How do you grip a surface made largely of exposed strands and small side chains? This site, on an Ig-like domain-containing protein from Streptomyces, is rich in threonine, with a few hydrophobic residues mixed in, so a binder has to satisfy hydroxyls and backbone groups while also covering nonpolar patches. Here a nanobody is edited by a script, each design being built on the best so far, the template. All structures and binding outcomes are predictions from modeled interfaces, not measurements.

Target: MPDRSRHQNLQPSSAADTHQVVQAVSTTVVTGSPSPSVTGEPVTFTATVSAAPPASGTPTGTVTFDFGDGTTPVVLPLTGGTATTGHACTVAAGCPYTVTANYNGDVNYATSSASIIQTVTPGQV

Starting nanobody: QVQLVESGGGLVQAGGSLRLSCAASGFTVSTFTMAWYRQAPGKEREWVAAINGVRGTTKYADSVKGRFTISRDNAKNTVYLQMNSLKPEDTAVYYCYVHVVGDYWGQGTQVTVSA

Predicted structure:
Amino acid sequence: MPDRSRHQNLQPSSAADTHQVVQAVSTTVVTGSPSPSVTGEPVTFTATVSAAPPASGTPTGTVTFDFGDGTTPVVLPLTGGTATTGHACTVAAGCPYTVTANYNGDVNYATSSASIIQTVTPGQV
Amino acid sequence: QVQLVESGGGLVQAGGSLRLSCAASGFTVSTFTMAWYRQAPGKEREWVAAINGVRGTTKYADSVKGRFTISRDNAKNTVYLQMNSLKPEDTAVYYCYVHVVGDYWGQGTQVTVSA
Repeated sequence: MPDRSRHQNLQPSSAADTHQVVQAVSTTVVTGSPSPSVTGEPVTFTATVSAAPPASGTPTGTVTFDFGDGTTPVVLPLTGGTATTGHACTVAAGCPYTVTANYNGDVNYATSSASIIQTVTPGQV
Repeated sequence: QVQLVESGGGLVQAGGSLRLSCAASGFTVSTFTMAWYRQAPGKEREWVAAINGVRGTTKYADSVKGRFTISRDNAKNTVYLQMNSLKPEDTAVYYCYVHVVGDYWGQGTQVTVSA
């Protein structure tokens, strides 16, 4: 219970404060490298979350990577608006796979998401 | 094989400092987001700090901001947590974490801060 008060920033103001606190729009982009990859090859996925104009800050909080292959989604903290993780397609029937990065929002920025299809080839020579 | 090994925990008086190390193998710390988490007895594991491997950008939980610093040494493939101005509330087992084709946690290192 650590931190919060729940309701955040009412000090020293009363509940009658009419200042609007509207979450700004965020944009999420996800990329993967190498693309394409070989079955079993680790791929690095980076999610980048930015403020959509006219907002100009850097979104904070977490992003959830869902690898679309039945594995458990991974929640990572953003630093400087980005998070980077690794994944490999190890089940032939689950390749190619769709990777979704879901930005979970913060006090200032609404959620957003993006997806890519990671193309995976058999062990080519 | 991905492996994380923490060290540097111990007993320290309030106001003191400790530096935790997380030695990594099986991946390079310069590639992936890495994080420190902690778990106090009877509580859920909570996030403390993170560093992006490529950009080196950092972020901290509000409870440690200004007191803790996450950093890395790419040549040693190691991530650090410098903990200053320690409080009894910082008492916990500290874990480093990465996701690379799976979730990897270190074994944990105990930090105990006496009043």

Numbering runs sequentially along each chain, with no antibody scheme. Residues are the nanobody's unless marked as the target's.

## Design 1: T33→E

T33→E gives a large predicted loss. In CDR1, T33 hydrogen-bonds to the backbone of target T84, including a backbone-to-backbone pairing. The variant has no reliable pose, but a longer, charged side chain plausibly fits poorly where two backbones come so close.

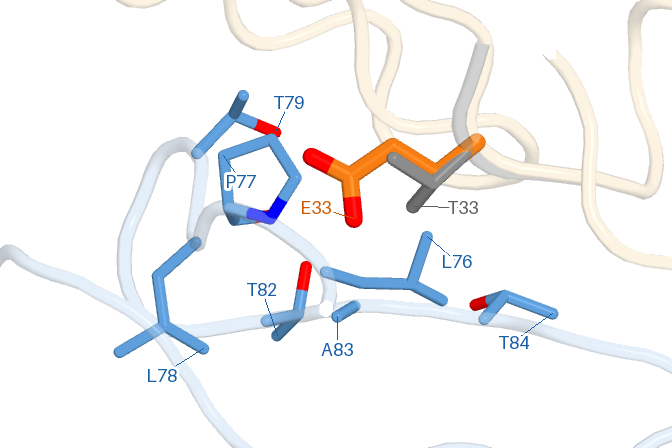
T33→E laid onto the template's pose near target P77 and T84, with the old side chain gray, the new one orange and the target blue. In every panel, a dashed line is a polar contact in that particular model; only those that persist from model to model count as bonds in the text.

## Design 2: F32→Y + K59→R

With F32→Y + K59→R, computed binding drops sharply. F32 in CDR1 lies against target T44, T84, T85 and G86, while K59 in CDR2 rests on target T60 and T79. Both replacements are bulkier and might crowd the interface, but the model finds no convincing arrangement, and neither can be singled out.

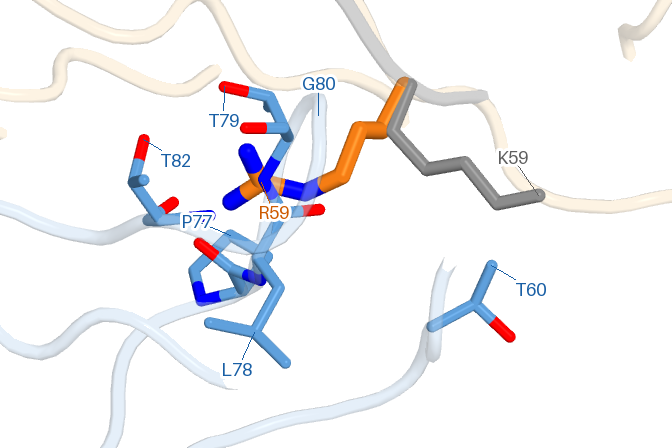
K59→R laid onto the template's pose beside target T60 and T79.

## Design 3: I51→Q + T57→H

I51→Q + T57→H ranks far worse. Within CDR2, I51 only grazes target T79, whereas T57 hydrogen-bonds to it through side chain and backbone and packs against both it and target G80. Losing that hydroxyl could matter, as could making position 51 polar. The pair docks too uncertainly to say more.

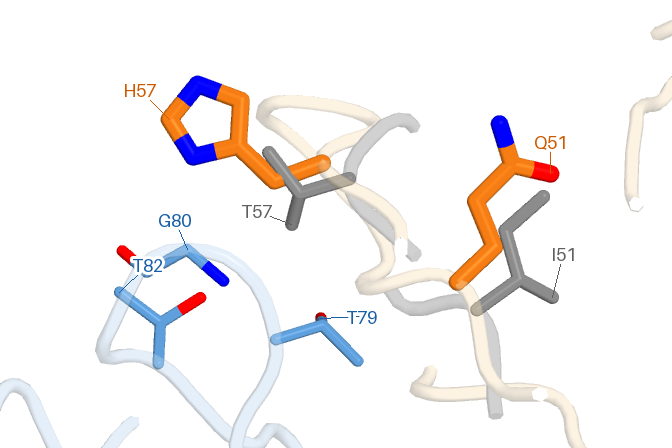
I51→Q + T57→H with target T79, G80 and T82.

## Design 4: Y97→F + V100→S

Y97→F + V100→S scores far below the template, without a dependable pose. Both positions are in CDR3, where Y97 brushes target V74 and L76 and V100 brushes target G86. Such light contacts don't explain the loss; either residue might help shape the loop.

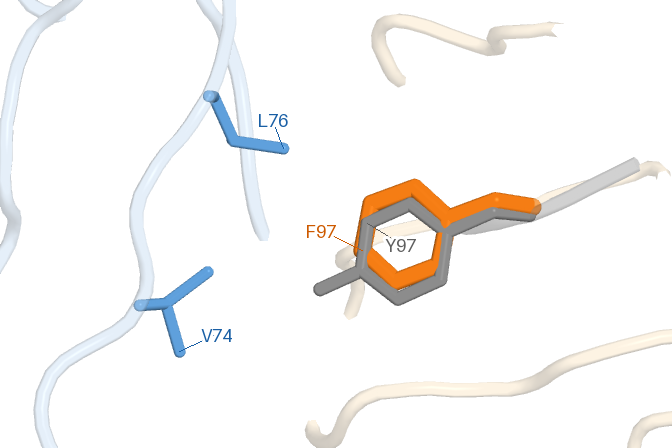
Y97→F laid onto the template's pose near target V74 and L76.

## Design 5: V101→S

For V101→S, the prediction is a large loss. V101 in CDR3 packs against target P42, H87 and A88 and pairs its backbone with target G86. Serine offers less nonpolar surface, but with no settled pose it is unclear whether that is the cause.

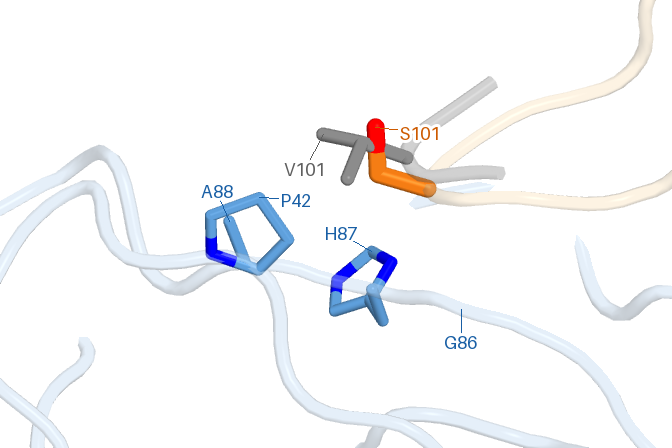
V101→S laid onto the template's pose among target P42, G86, H87 and A88.

## Design 6: T31→K + V101→S

T31→K + V101→S brings a predicted gain and becomes the template. S101 keeps the backbone pairing with target G86 and the contact with target H87, and trades packing on target P42 and A88 for a hydrogen bond to the A88 backbone. F32 loses its contact with target T84.

Comparison with design 5 shows that K31 makes the difference when serine is at 101. Yet this CDR1 lysine only skims target T44 and T84, as the threonine does, so its contacts don't reveal why.

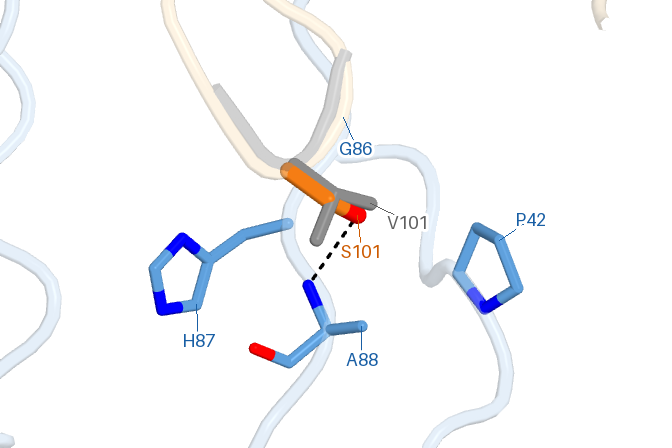
V101→S in the double swap, with target P42, G86, H87 and A88.

## Design 7: S101→E

Computed binding goes down with S101→E. Glutamate gives up serine's hydrogen bonds and makes only glancing contact with target G86, H87 and A88, while V100 takes over the backbone pairing, to target G86 and H87. The loop appears to shift, perhaps because a carboxylate finds no good partner here.

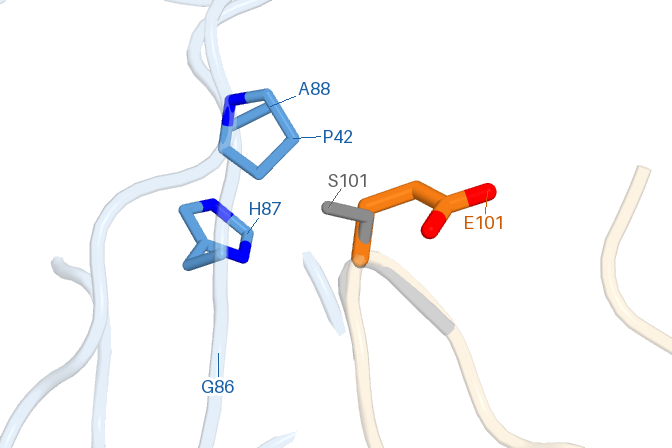
S101→E alongside target P42, G86, H87 and A88.

## Design 8: Y97→I

Y97→I ranks far worse, and no trustworthy pose emerges. The tyrosine's slight contact with target V74 and L76 doesn't account for that. This design and design 4 both remove its hydroxyl, so the intact tyrosine may support CDR3, though only here is its replacement tested alone.

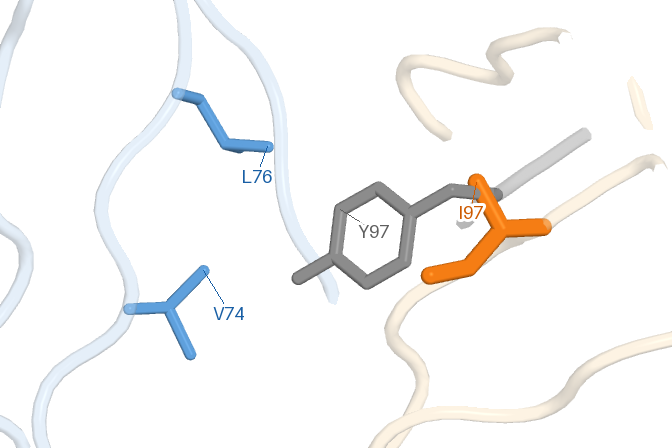
Y97→I next to target V74 and L76.

## Design 9: F32→Q

A large predicted loss follows F32→Q. The template's phenyl ring covers target T44, T85 and G86, and threonine methyls and an exposed glycine suit a flat, nonpolar partner. A flexible amide probably cannot substitute, although the variant's placement is too uncertain to check.

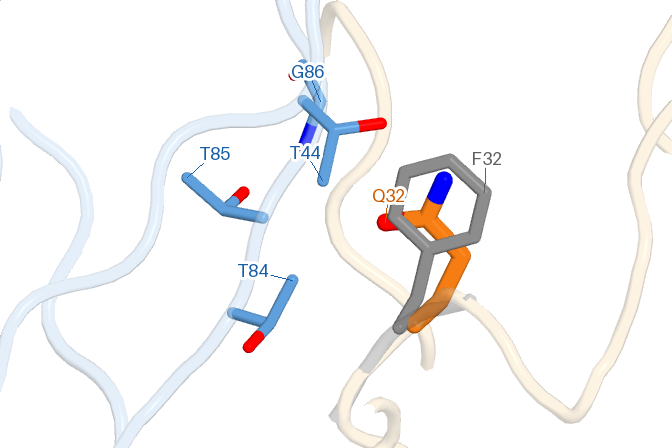
F32→Q laid onto the template's pose over target T44, T84, T85 and G86.

## Design 10: N52→D

N52→D scores below the template. At this CDR2 position, both residues hydrogen-bond to target T82 and T84 and make a backbone hydrogen bond to target T79. The unchanged contacts don't explain the drop, but partly burying a charge among neutral hydroxyls may be costly.

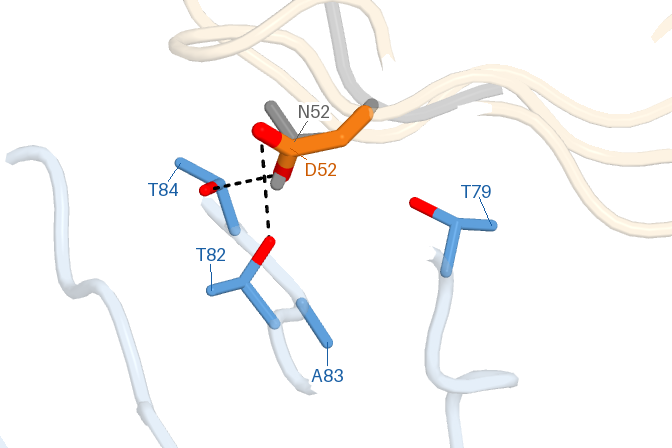
N52→D facing target T79, T82, A83 and T84.

## Design 11: V54→Q

V54→Q raises computed binding and is carried forward. V54 in CDR2 just reaches target T84, and Q54 has no persistent contact. Elsewhere, T33 gains packing on target P77 and N52 on target A83, while N52 loses its backbone bond to target T79 and R55 leaves target T82. The benefit looks indirect, perhaps from a polar residue facing solvent and the loop resettling.

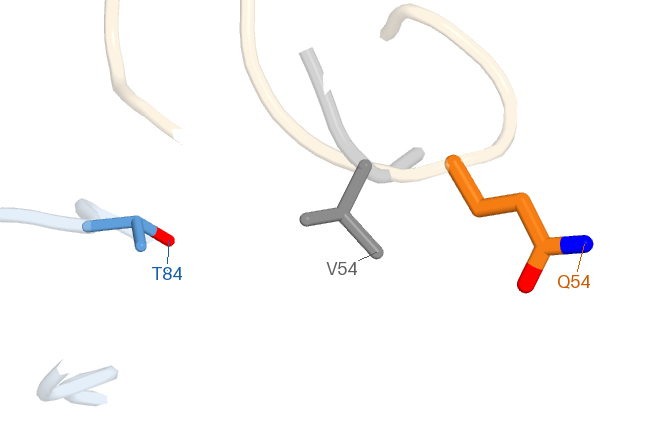
V54→Q near target T84.

## Design 12: N52→D + H99→Y

N52→D + H99→Y ranks far worse, with no credible docking. The template's N52 bonds to target T82 and T84. H99 in CDR3 packs against target F67 and V74, while its backbone bonds to target T85 and G86. Aspartate alone gives a smaller loss on an earlier template, so the larger ring at 99 may add to the damage, but that swap is not isolated.

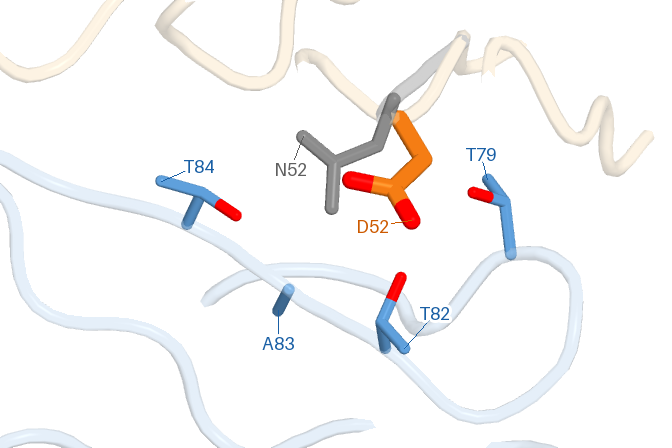
N52→D from the double swap, laid onto the template's pose by target T82, A83 and T84.

## Design 13: K59→S

K59→S delivers a large predicted gain and becomes the template. Lysine leans on target T60 and T79; serine keeps the T79 contact and hydrogen-bonds to the backbone of target L78. Y97 now packs against target L76, and H99 adds hydrogen bonds to target T85 and G86. In exchange, T57 gives up its side-chain bonds to target T79, and N52 leaves target A83. A short, neutral side chain seems to let the whole face seat better.

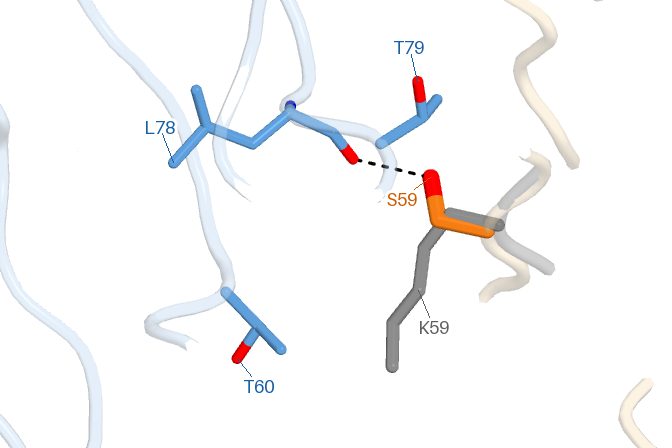
K59→S with target T60, L78 and T79.

## Design 14: F32→N

Computed binding falls steeply with F32→N, leaving no clear pose. In this template the ring spans target T44, T84, T85 and G86. As with glutamine, an amide is likely a poor replacement for that broad nonpolar surface.

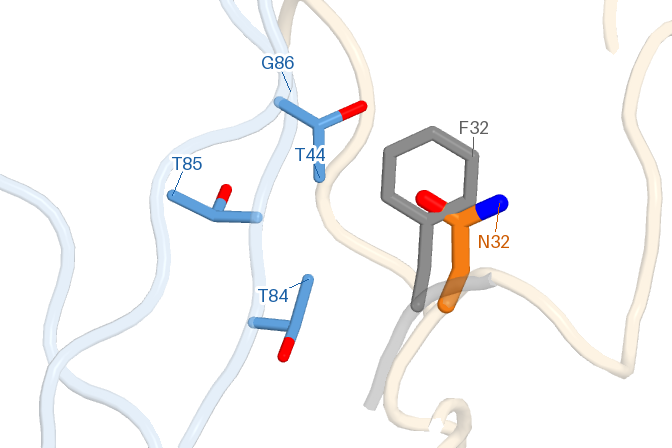
F32→N laid onto the template's pose over target T44, T84, T85 and G86.

## Design 15: A50→G

A50→G scores far below the template. A50 in CDR2 packs against target P77, as do T33 and framework W47. The variant cannot be placed with confidence, but deleting the methyl could leave a gap beside the proline or loosen the nanobody's own strand.

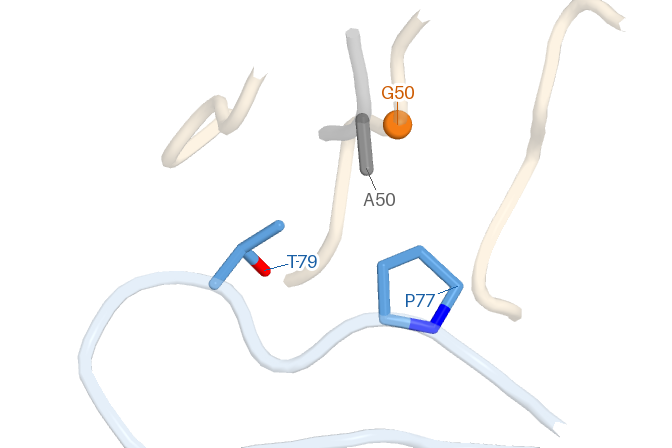
A50→G near target P77 and T79.

## Design 16: N52→W

The predicted loss from N52→W is large, and the pose is unresolved. N52 rests on target T79 and bonds to target T82 and T84. An indole is probably too big to reproduce that fit. Together with the aspartate result, this suggests a preference for a compact, neutral, polar group.

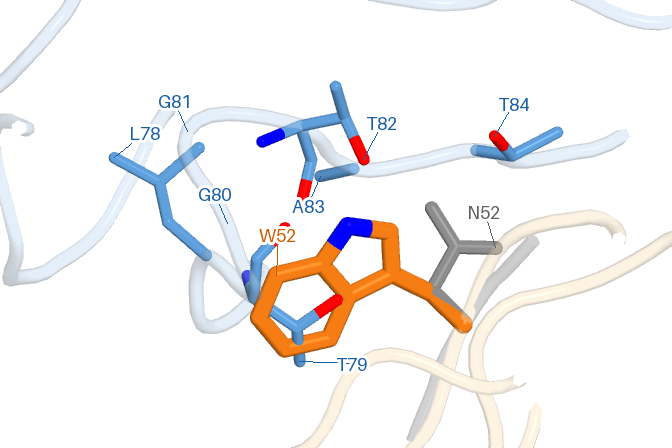
N52→W laid onto the template's pose near target T79, T82 and T84.

## Design 17: S101→I

S101→I leaves computed binding about level, so serine stays. Isoleucine packs against target P42 and A88 in place of serine's hydrogen bonds, and V100 picks up backbone pairing with target G86 and H87. H99 loses its packing on target F67 and its side-chain bond to target T85. The gains and losses appear to cancel.

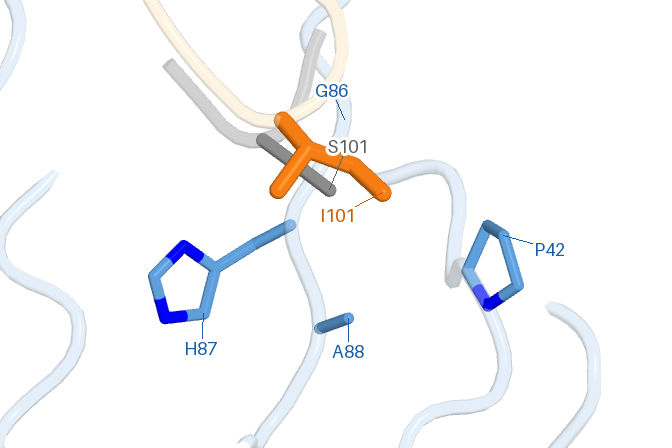
S101→I among target P42, G86, H87 and A88.

## What the predictions favor

The best design carries T31→K + V54→Q + K59→S + V101→S. It ranks far better than the start, with a confidently modeled interface.

Final nanobody: QVQLVESGGGLVQAGGSLRLSCAASGFTVSKFTMAWYRQAPGKEREWVAAINGQRGTTSYADSVKGRFTISRDNAKNTVYLQMNSLKPEDTAVYYCYVHVSGDYWGQGTQVTVSA

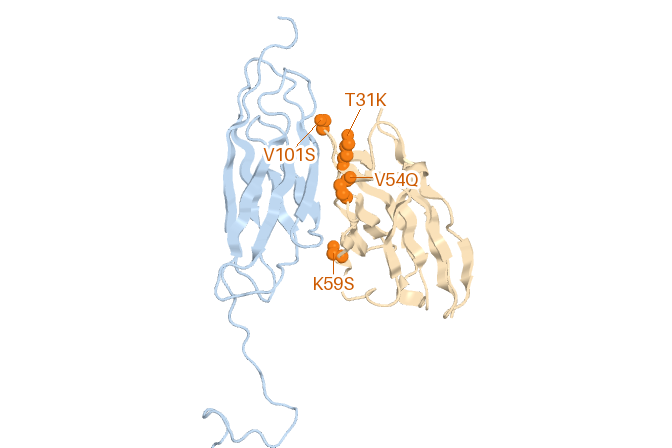
The final complex, with the target pale blue, the nanobody pale orange and side chains that differ from the start as orange spheres.

The predictions favor backbone pairing along target T84 to G86, supplied by T33, H99 and S101, with a phenyl ring at 32 covering that stretch and target T44. Hydrophobic contact comes from T33, W47 and A50 around target P77, Y97 on target L76, and H99 on target F67 and V74.

Near target L78 to T84, they favor small, neutral, polar side chains: asparagine at 52 and serine at 59, alongside the retained T57. Position 101 accepts serine or isoleucine when K31 is present, and glutamine is preferred to valine at 54, though neither K31 nor Q54 makes a firm contact.

Avoid acidic residues at 33, 52 and 101, amides at 32, tryptophan at 52, glycine at 50 and isoleucine at 97. Be wary, too, of treating a light contact as a free position, since such swaps move computed binding in both directions.